# Interface variants of a nanobody designed against Endonuclease V

Target, Endonuclease V from Thermoprotei: MSIDLGYVFVERLDFKKARVVQEELSKRVIVEDKFIFPPKFIAGLDISYKKGKAVACCVILDYETLNVTEVRLVKEEVRIPYVPTFLAYRELPYYVYLCYDLKNRNDIVVFVDGHGLAHPRKMGIACHLGVTLNIPTVGVAKKILVGKIKTIDNKKYLALNDEIIVAVIIEREKHSPIYVSPGHRVSLKTAEKLVLRTLTSKYRLPKPIQLAHFYSKKESKRI

Starting nanobody, numbered sequentially rather than by an antibody scheme: QLQLVESGGGLVQAGGSLRLSCTASGSTFDMGWFRQGPGKEREFVAYIYFTGIITYYADSVKGRFTISRDNAKNTLYLQMNSLKSEDTAVYYCAARGLLKGNLVVWGKGTRVTVSS

All structures and changes in binding were predicted computationally, and none was measured in the laboratory.

## CDR2 and CDR3

The binder was altered by I53Y/Y56K, and its predicted grip on the target was greatly loosened. In the starting design, which served as the reference, binder I53 lay against target R28 and binder Y56 against target K17. The variant could not be placed reliably, so its contacts were unknown. A lysine facing K17 may have introduced charge repulsion, although the added bulk at position 53 could also have contributed.

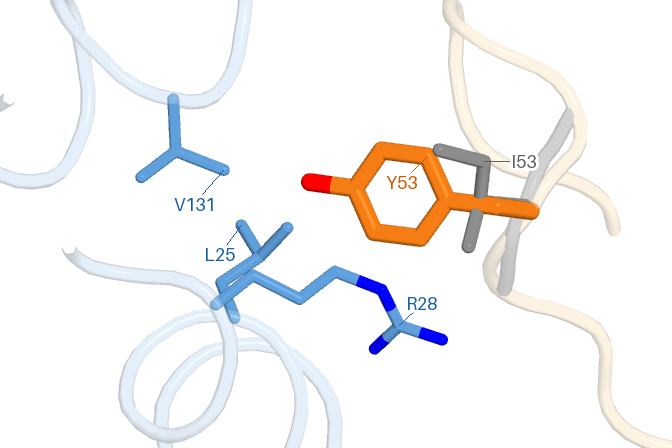
Binder I53Y overlaid on the reference pose near target L25, R28 and V131, with the old side chain in gray, the new one in orange and target residues in blue. Throughout, dashed lines are the polar contacts of just the one model drawn; the text goes by what most predictions agree on, which may be fewer bonds.

Relative to the reference, the L98I variant reduced predicted binding. Binder L98, in CDR3, had rested on the helical target residues V96 and Y97, and no dependable pose emerged with isoleucine. Because the two side chains share size and hydrophobicity, the result suggested a requirement for shape, with branching next to the backbone fitting less well.

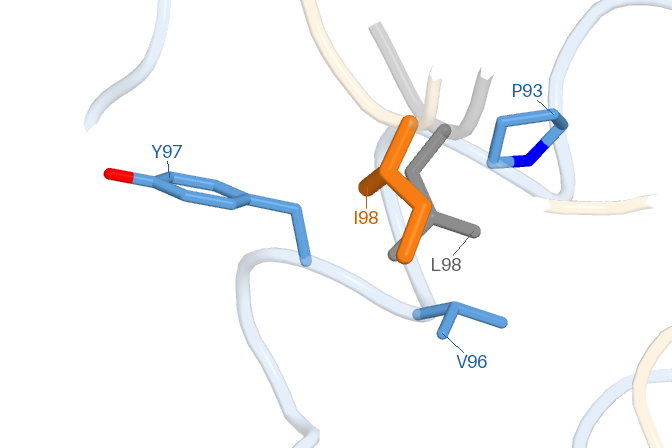
Binder L98I with target P93, V96 and Y97.

The computed effect of N102G on target engagement was a large improvement. Binder N102 had touched target I80, whereas glycine had no persistent partner. Contacts appeared elsewhere: binder F29, R96 and L98 reached target V96, Y89 and Y100, respectively, although binder L99 left target E76. Removing the side chain, or freeing the backbone, may have let CDR3 settle more favorably. This variant became the reference.

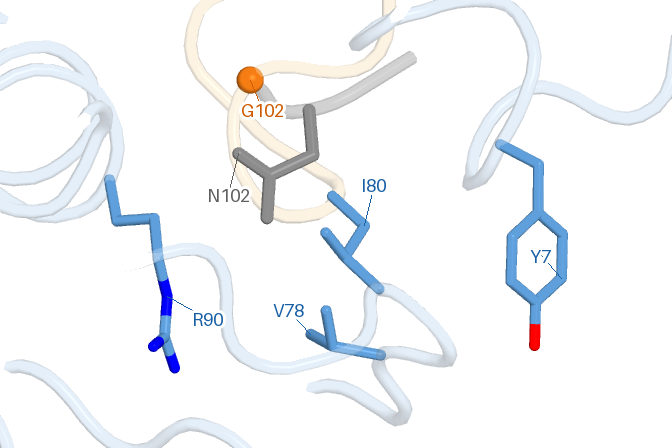
Binder N102G with target Y7, V78, I80 and R90.

Altering the binder by L99F weakened its modelled hold severely. Binder L99 had been seated against target Y94 and Y97, and the variant had no trustworthy placement. Phenylalanine often pairs well with tyrosine, but its larger, rigid ring probably did not fit the space occupied by leucine.

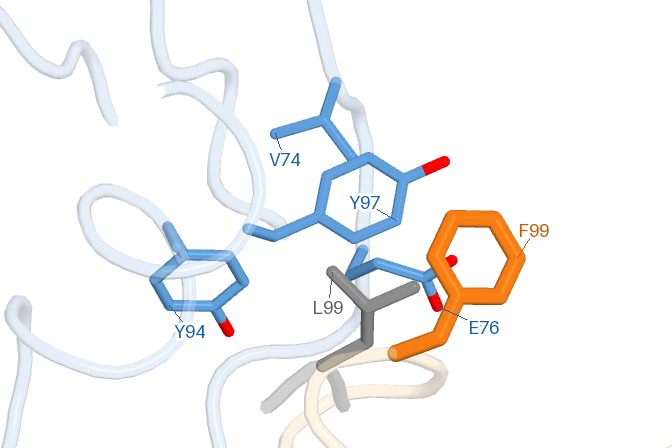
Binder L99F with target V74, E76, Y94 and Y97.

The L98V variant was predicted to bind far less well than the reference. Binder L98 had spanned target V96, Y97 and Y100; with valine, the binding geometry was uncertain. Valine branches next to the backbone, as isoleucine does, and is also shorter, so both substitutions were consistent with a need for the shape and reach of leucine.

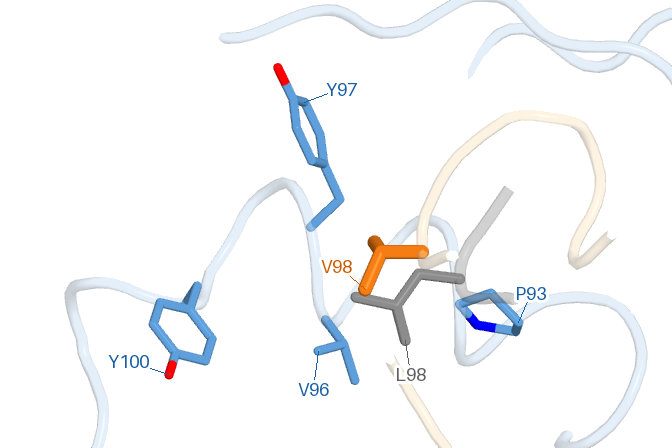
Binder L98V with target P93, V96, Y97 and Y100.

The effect of T51Q/K100R was an improvement in predicted engagement. The pose shifted, and binder position 51 exchanged its contact with target T132 for one with K103. Binder F50 also reached K103 and binder I53 gained a backbone hydrogen bond to target R28, while binder V104 parted from target F9. Binder position 100 kept its backbone hydrogen bond to target E76. The longer glutamine may have helped reseat CDR2, but neither mutation was tested alone. Both were carried forward.

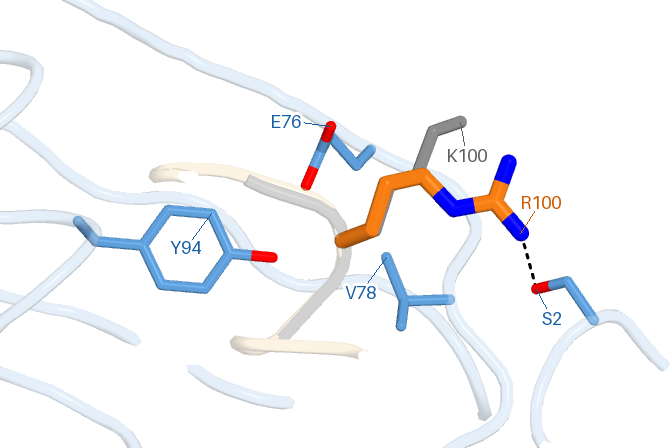
Binder K100R with target S2, E76, V78 and Y94.

The binder was next modified by L98R/L99V, which left its expected grip much weaker. The two leucines had covered target Y94, V96, Y97 and Y100, and no reliable arrangement was found for their replacements. Placing a charge on this largely hydrophobic surface while shortening the neighboring side chain plausibly disrupted the packing.

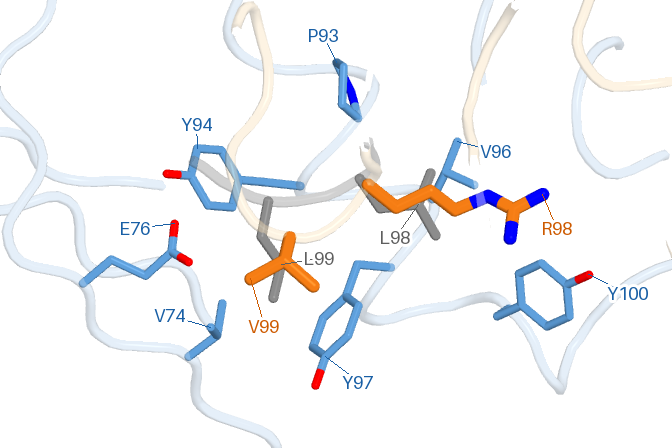
Binder L98R/L99V superimposed on the reference pose, with target V74, E76, P93, Y94, V96, Y97 and Y100.

Compared with the reference, Y49H/L99V sharply reduced computed binding. Binder Y49 had contacted target V21, L25 and T132 and hydrogen-bonded to T132, while binder L99 lay against target Y94 and Y97. The new contacts could not be assigned with confidence. Histidine may have been too short and polar to replace tyrosine, but L99V, shared with the preceding variant, could have accounted for either loss.

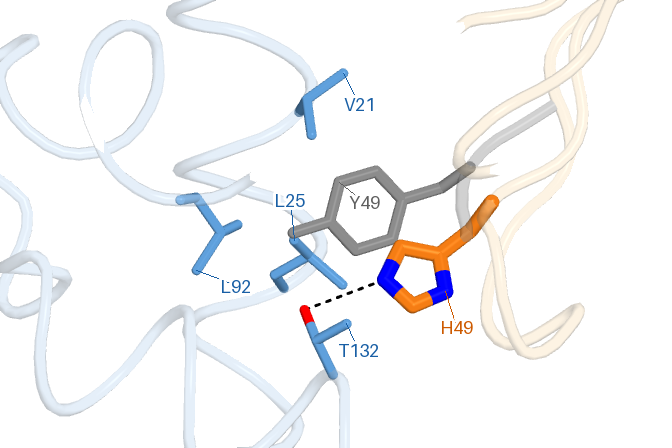
Binder Y49H with target V21, L25, L92 and T132.

For R96Q/L98F, the modelled effect on engagement was a large reduction. Binder R96 had rested on target Y89, whereas glutamine only grazed Y89 and P93. Binder F98 retained target V96 and Y97 but met P93 in place of Y100. In the shifted pose, binder F50 and Q51 lost target K103, and binder I53 lost its hydrogen bond to target R28. New hydrogen bonds from binder Y49 to target H128 and from binder Q51 to the target V131 backbone apparently did not compensate. Mutations in CDR3 thus rearranged the contacts of CDR2 as well.

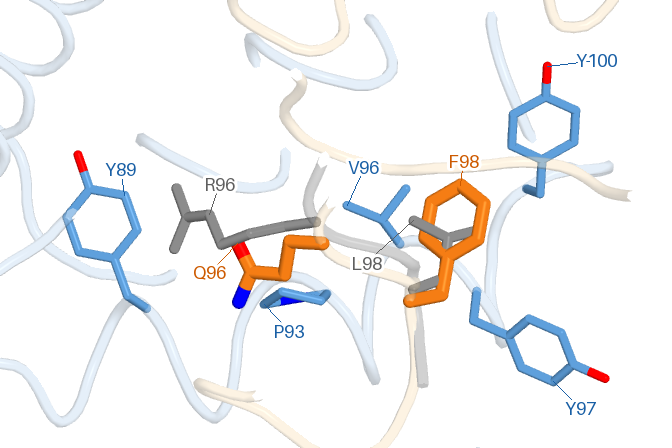
Binder R96Q/L98F with target Y89, P93, V96, Y97 and Y100.

## CDR1 and the adjacent part of CDR2

The binder was altered by S27R/F29L, and its predicted grip was thereby tightened. Binder S27 had scarcely reached target Y100, whereas arginine packed against it, as suits a long side chain with a flat, cationic tip beside an aromatic ring. Binder F29 had rested on target L92, P93 and V96; leucine only brushed these and T132. Binder L98 gained target P93, and binder I53 ceased packing against target R28. The arginine contact offered a plausible explanation, although the smaller residue at 29 may also have made room for L98. Both mutations entered the reference.

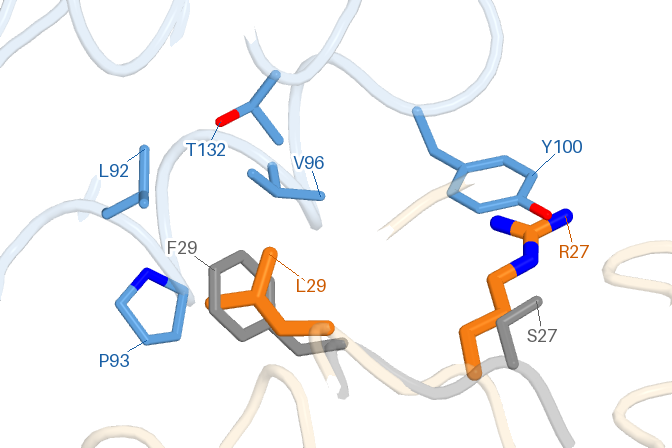
Binder S27R/F29L with target L92, P93, V96, Y100 and T132.

Against this reference, the L29F/F50L variant lowered predicted binding. The restored binder F29 contacted target L92, V96 and T132. Binder F50 had extended across target V96, Y100, K103, T132 and L133, of which leucine kept only T132. The pose moved, with binder Q51 gaining a hydrogen bond to the T132 backbone and binder L98 losing target P93. Loss of the broad aromatic contact at 50 seemed the likelier cause, though the reversion at 29 could not be excluded.

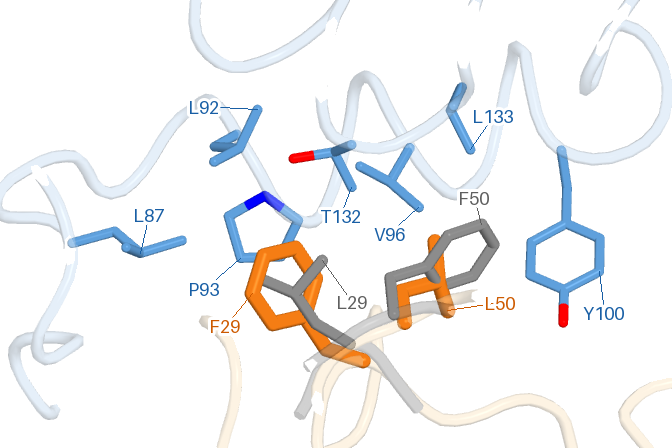
Binder L29F/F50L with target L87, L92, P93, V96, Y100, T132 and L133.

## The loops and their flanking residues

The computed effect of G101P on engagement was a steep decline. Binder G101 had formed a backbone hydrogen bond to target Y94, and the variant yielded no credible pose. Proline lacks an amide hydrogen and restricts backbone angles, so it may have disrupted either this bond or the loop conformation supporting it.

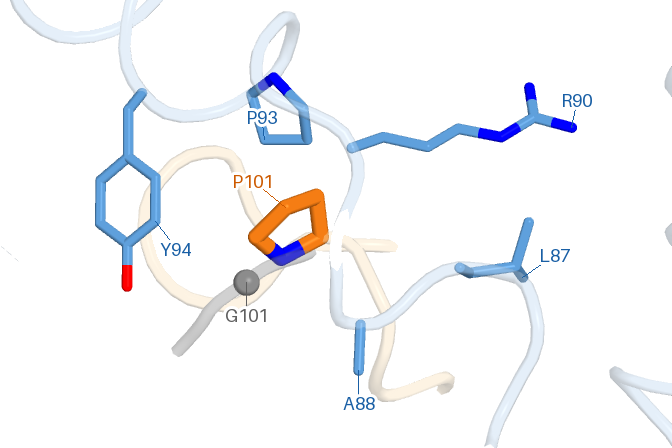
Binder G101P overlaid on the reference pose, with target L87, A88, R90, P93 and Y94.

Introducing Y47H/Y56R greatly loosened the binder's modelled hold. Binder position 47 moved from target K17 and V21 to V8 and F9, and position 56 traded packing on target V20 for a salt bridge with E24. As the pose shifted, binder F50, I54 and L98 lost target V96, V21 and P93, respectively. The salt bridge and fresh contacts by binder D30, Q51 and I53 appeared insufficient to replace this hydrophobic packing.

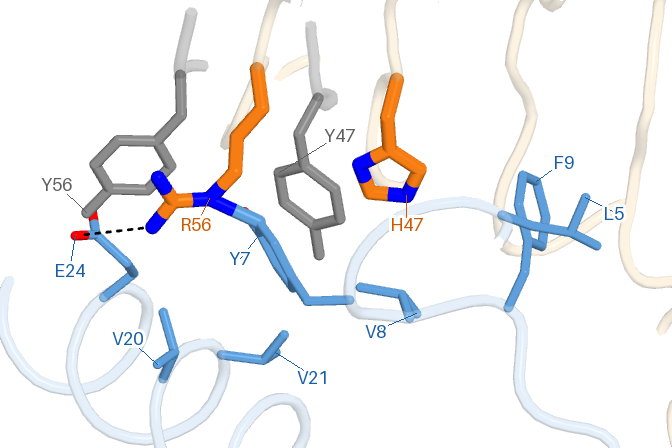
Binder Y47H/Y56R with target residues including V8, F9, V20, V21 and E24.

The I53W/R100K variant did essentially nothing to predicted binding, and the reference was retained. Binder I53 had touched target L25 and made a backbone hydrogen bond to R28; tryptophan instead lay against R28. Binder Q51 gained packing and a hydrogen bond at target T132, while binder F50 lost target V96, changes that may have offset one another. Lysine at binder position 100 preserved the backbone hydrogen bond to target E76, suggesting that either basic residue could serve there.

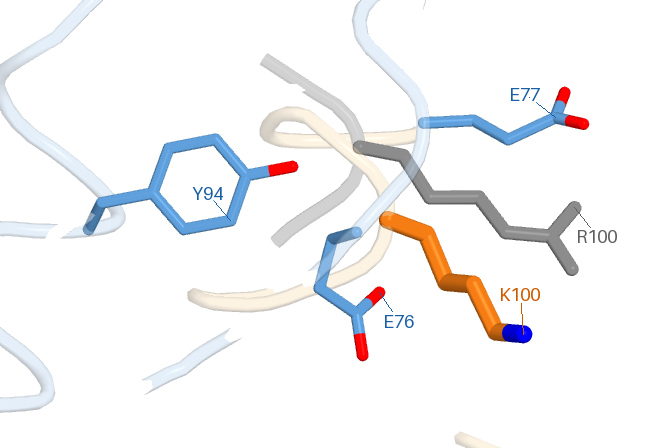
Binder R100K with target E76, E77 and Y94.

The effect of R27Q/V104L was a reduction in expected engagement. Binder Q27 still contacted target Y100, and L104 packed against target V10, whereas valine had only skimmed D4. Binder I53 also gained packing with target R28 and T132. These contacts did not explain the decline. Glutamine may have been a poorer partner than arginine for the tyrosine ring, but its effect was not isolated.

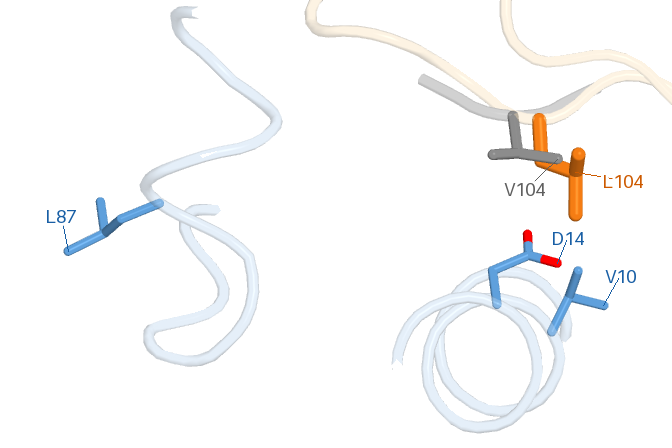
Binder V104L with target V10, D14 and L87.

The binder was changed by R96A/L99K, and its computed grip became far weaker. Binder R96 had formed a salt bridge with target D14, which alanine replaced with a contact to Y7. Binder K99 gained a salt bridge with target E76 and kept Y97 but lost Y94. The pose shifted, separating binder F50 from target V96 and binder I54 from target V21, although binder D30 and I53 gained packing. The new ion pair apparently could not make up for the original one and the lost nonpolar contacts.

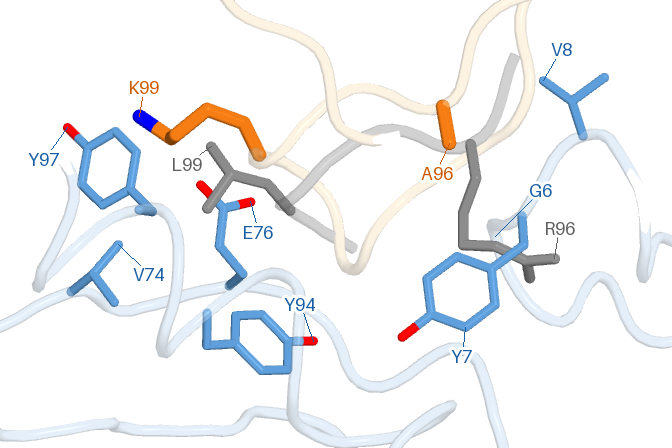
Binder R96A/L99K with target residues including Y7, E76, Y94 and Y97.

Relative to the reference, Y47Q/G102I greatly reduced predicted binding. Binder Y47 had lain against target K17 and V21, and binder G102 had made only glancing contact with target P93. The variant's placement was too uncertain to interpret. Removing the aromatic ring may have cost packing, while a bulky residue at 102 may have undone the benefit of N102G.

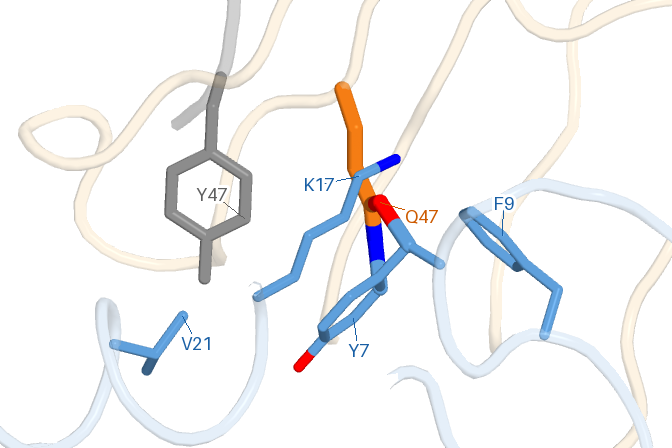
Binder Y47Q with target Y7, F9, K17 and V21.

## The interface as a whole

The best design carried S27R/F29L/T51Q/K100R/N102G. It was predicted to bind far better than the starting nanobody, and its interface was modelled with confidence.

Final sequence: QLQLVESGGGLVQAGGSLRLSCTASGRTLDMGWFRQGPGKEREFVAYIYFQGIITYYADSVKGRFTISRDNAKNTLYLQMNSLKSEDTAVYYCAARGLLRGGLVVWGKGTRVTVSS

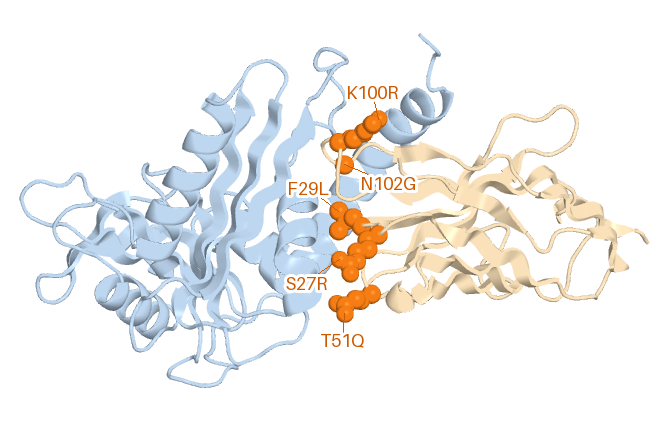
The final complex, with the target in pale blue, the binder in pale orange and side chains differing from the start as orange spheres.

The predictions favored leucines at binder positions 98 and 99 against the target helix bearing P93, Y94, V96, Y97 and Y100. They also favored glycine at binder positions 101 and 102, with backbone hydrogen bonds from positions 100 and 101 to target E76 and Y94. The leucine and glycine preferences were the best supported, since each was tested by a single mutation.

Paired mutations pointed, less directly, to an aromatic binder surface: Y47 and Y56 on target K17, V20 and V21, Y49 between target V21, L25 and T132, and F50 bridging target V96 and Y100 to T132 and L133. They also supported arginine at binder position 27 against target Y100 and at 96 opposite target D14. Glutamine at binder position 51 accompanied a gain, while 53 appeared to tolerate tryptophan and 100 either lysine or arginine.

The predictions disfavored isoleucine or valine at binder position 98, phenylalanine at 99 and proline at 101, as well as variants that put a charge in place of either leucine or replaced the aromatic residues at 47, 49, 50 or 56. Variants that preserved this hydrophobic fit were favored over those that gave it up for a new salt bridge.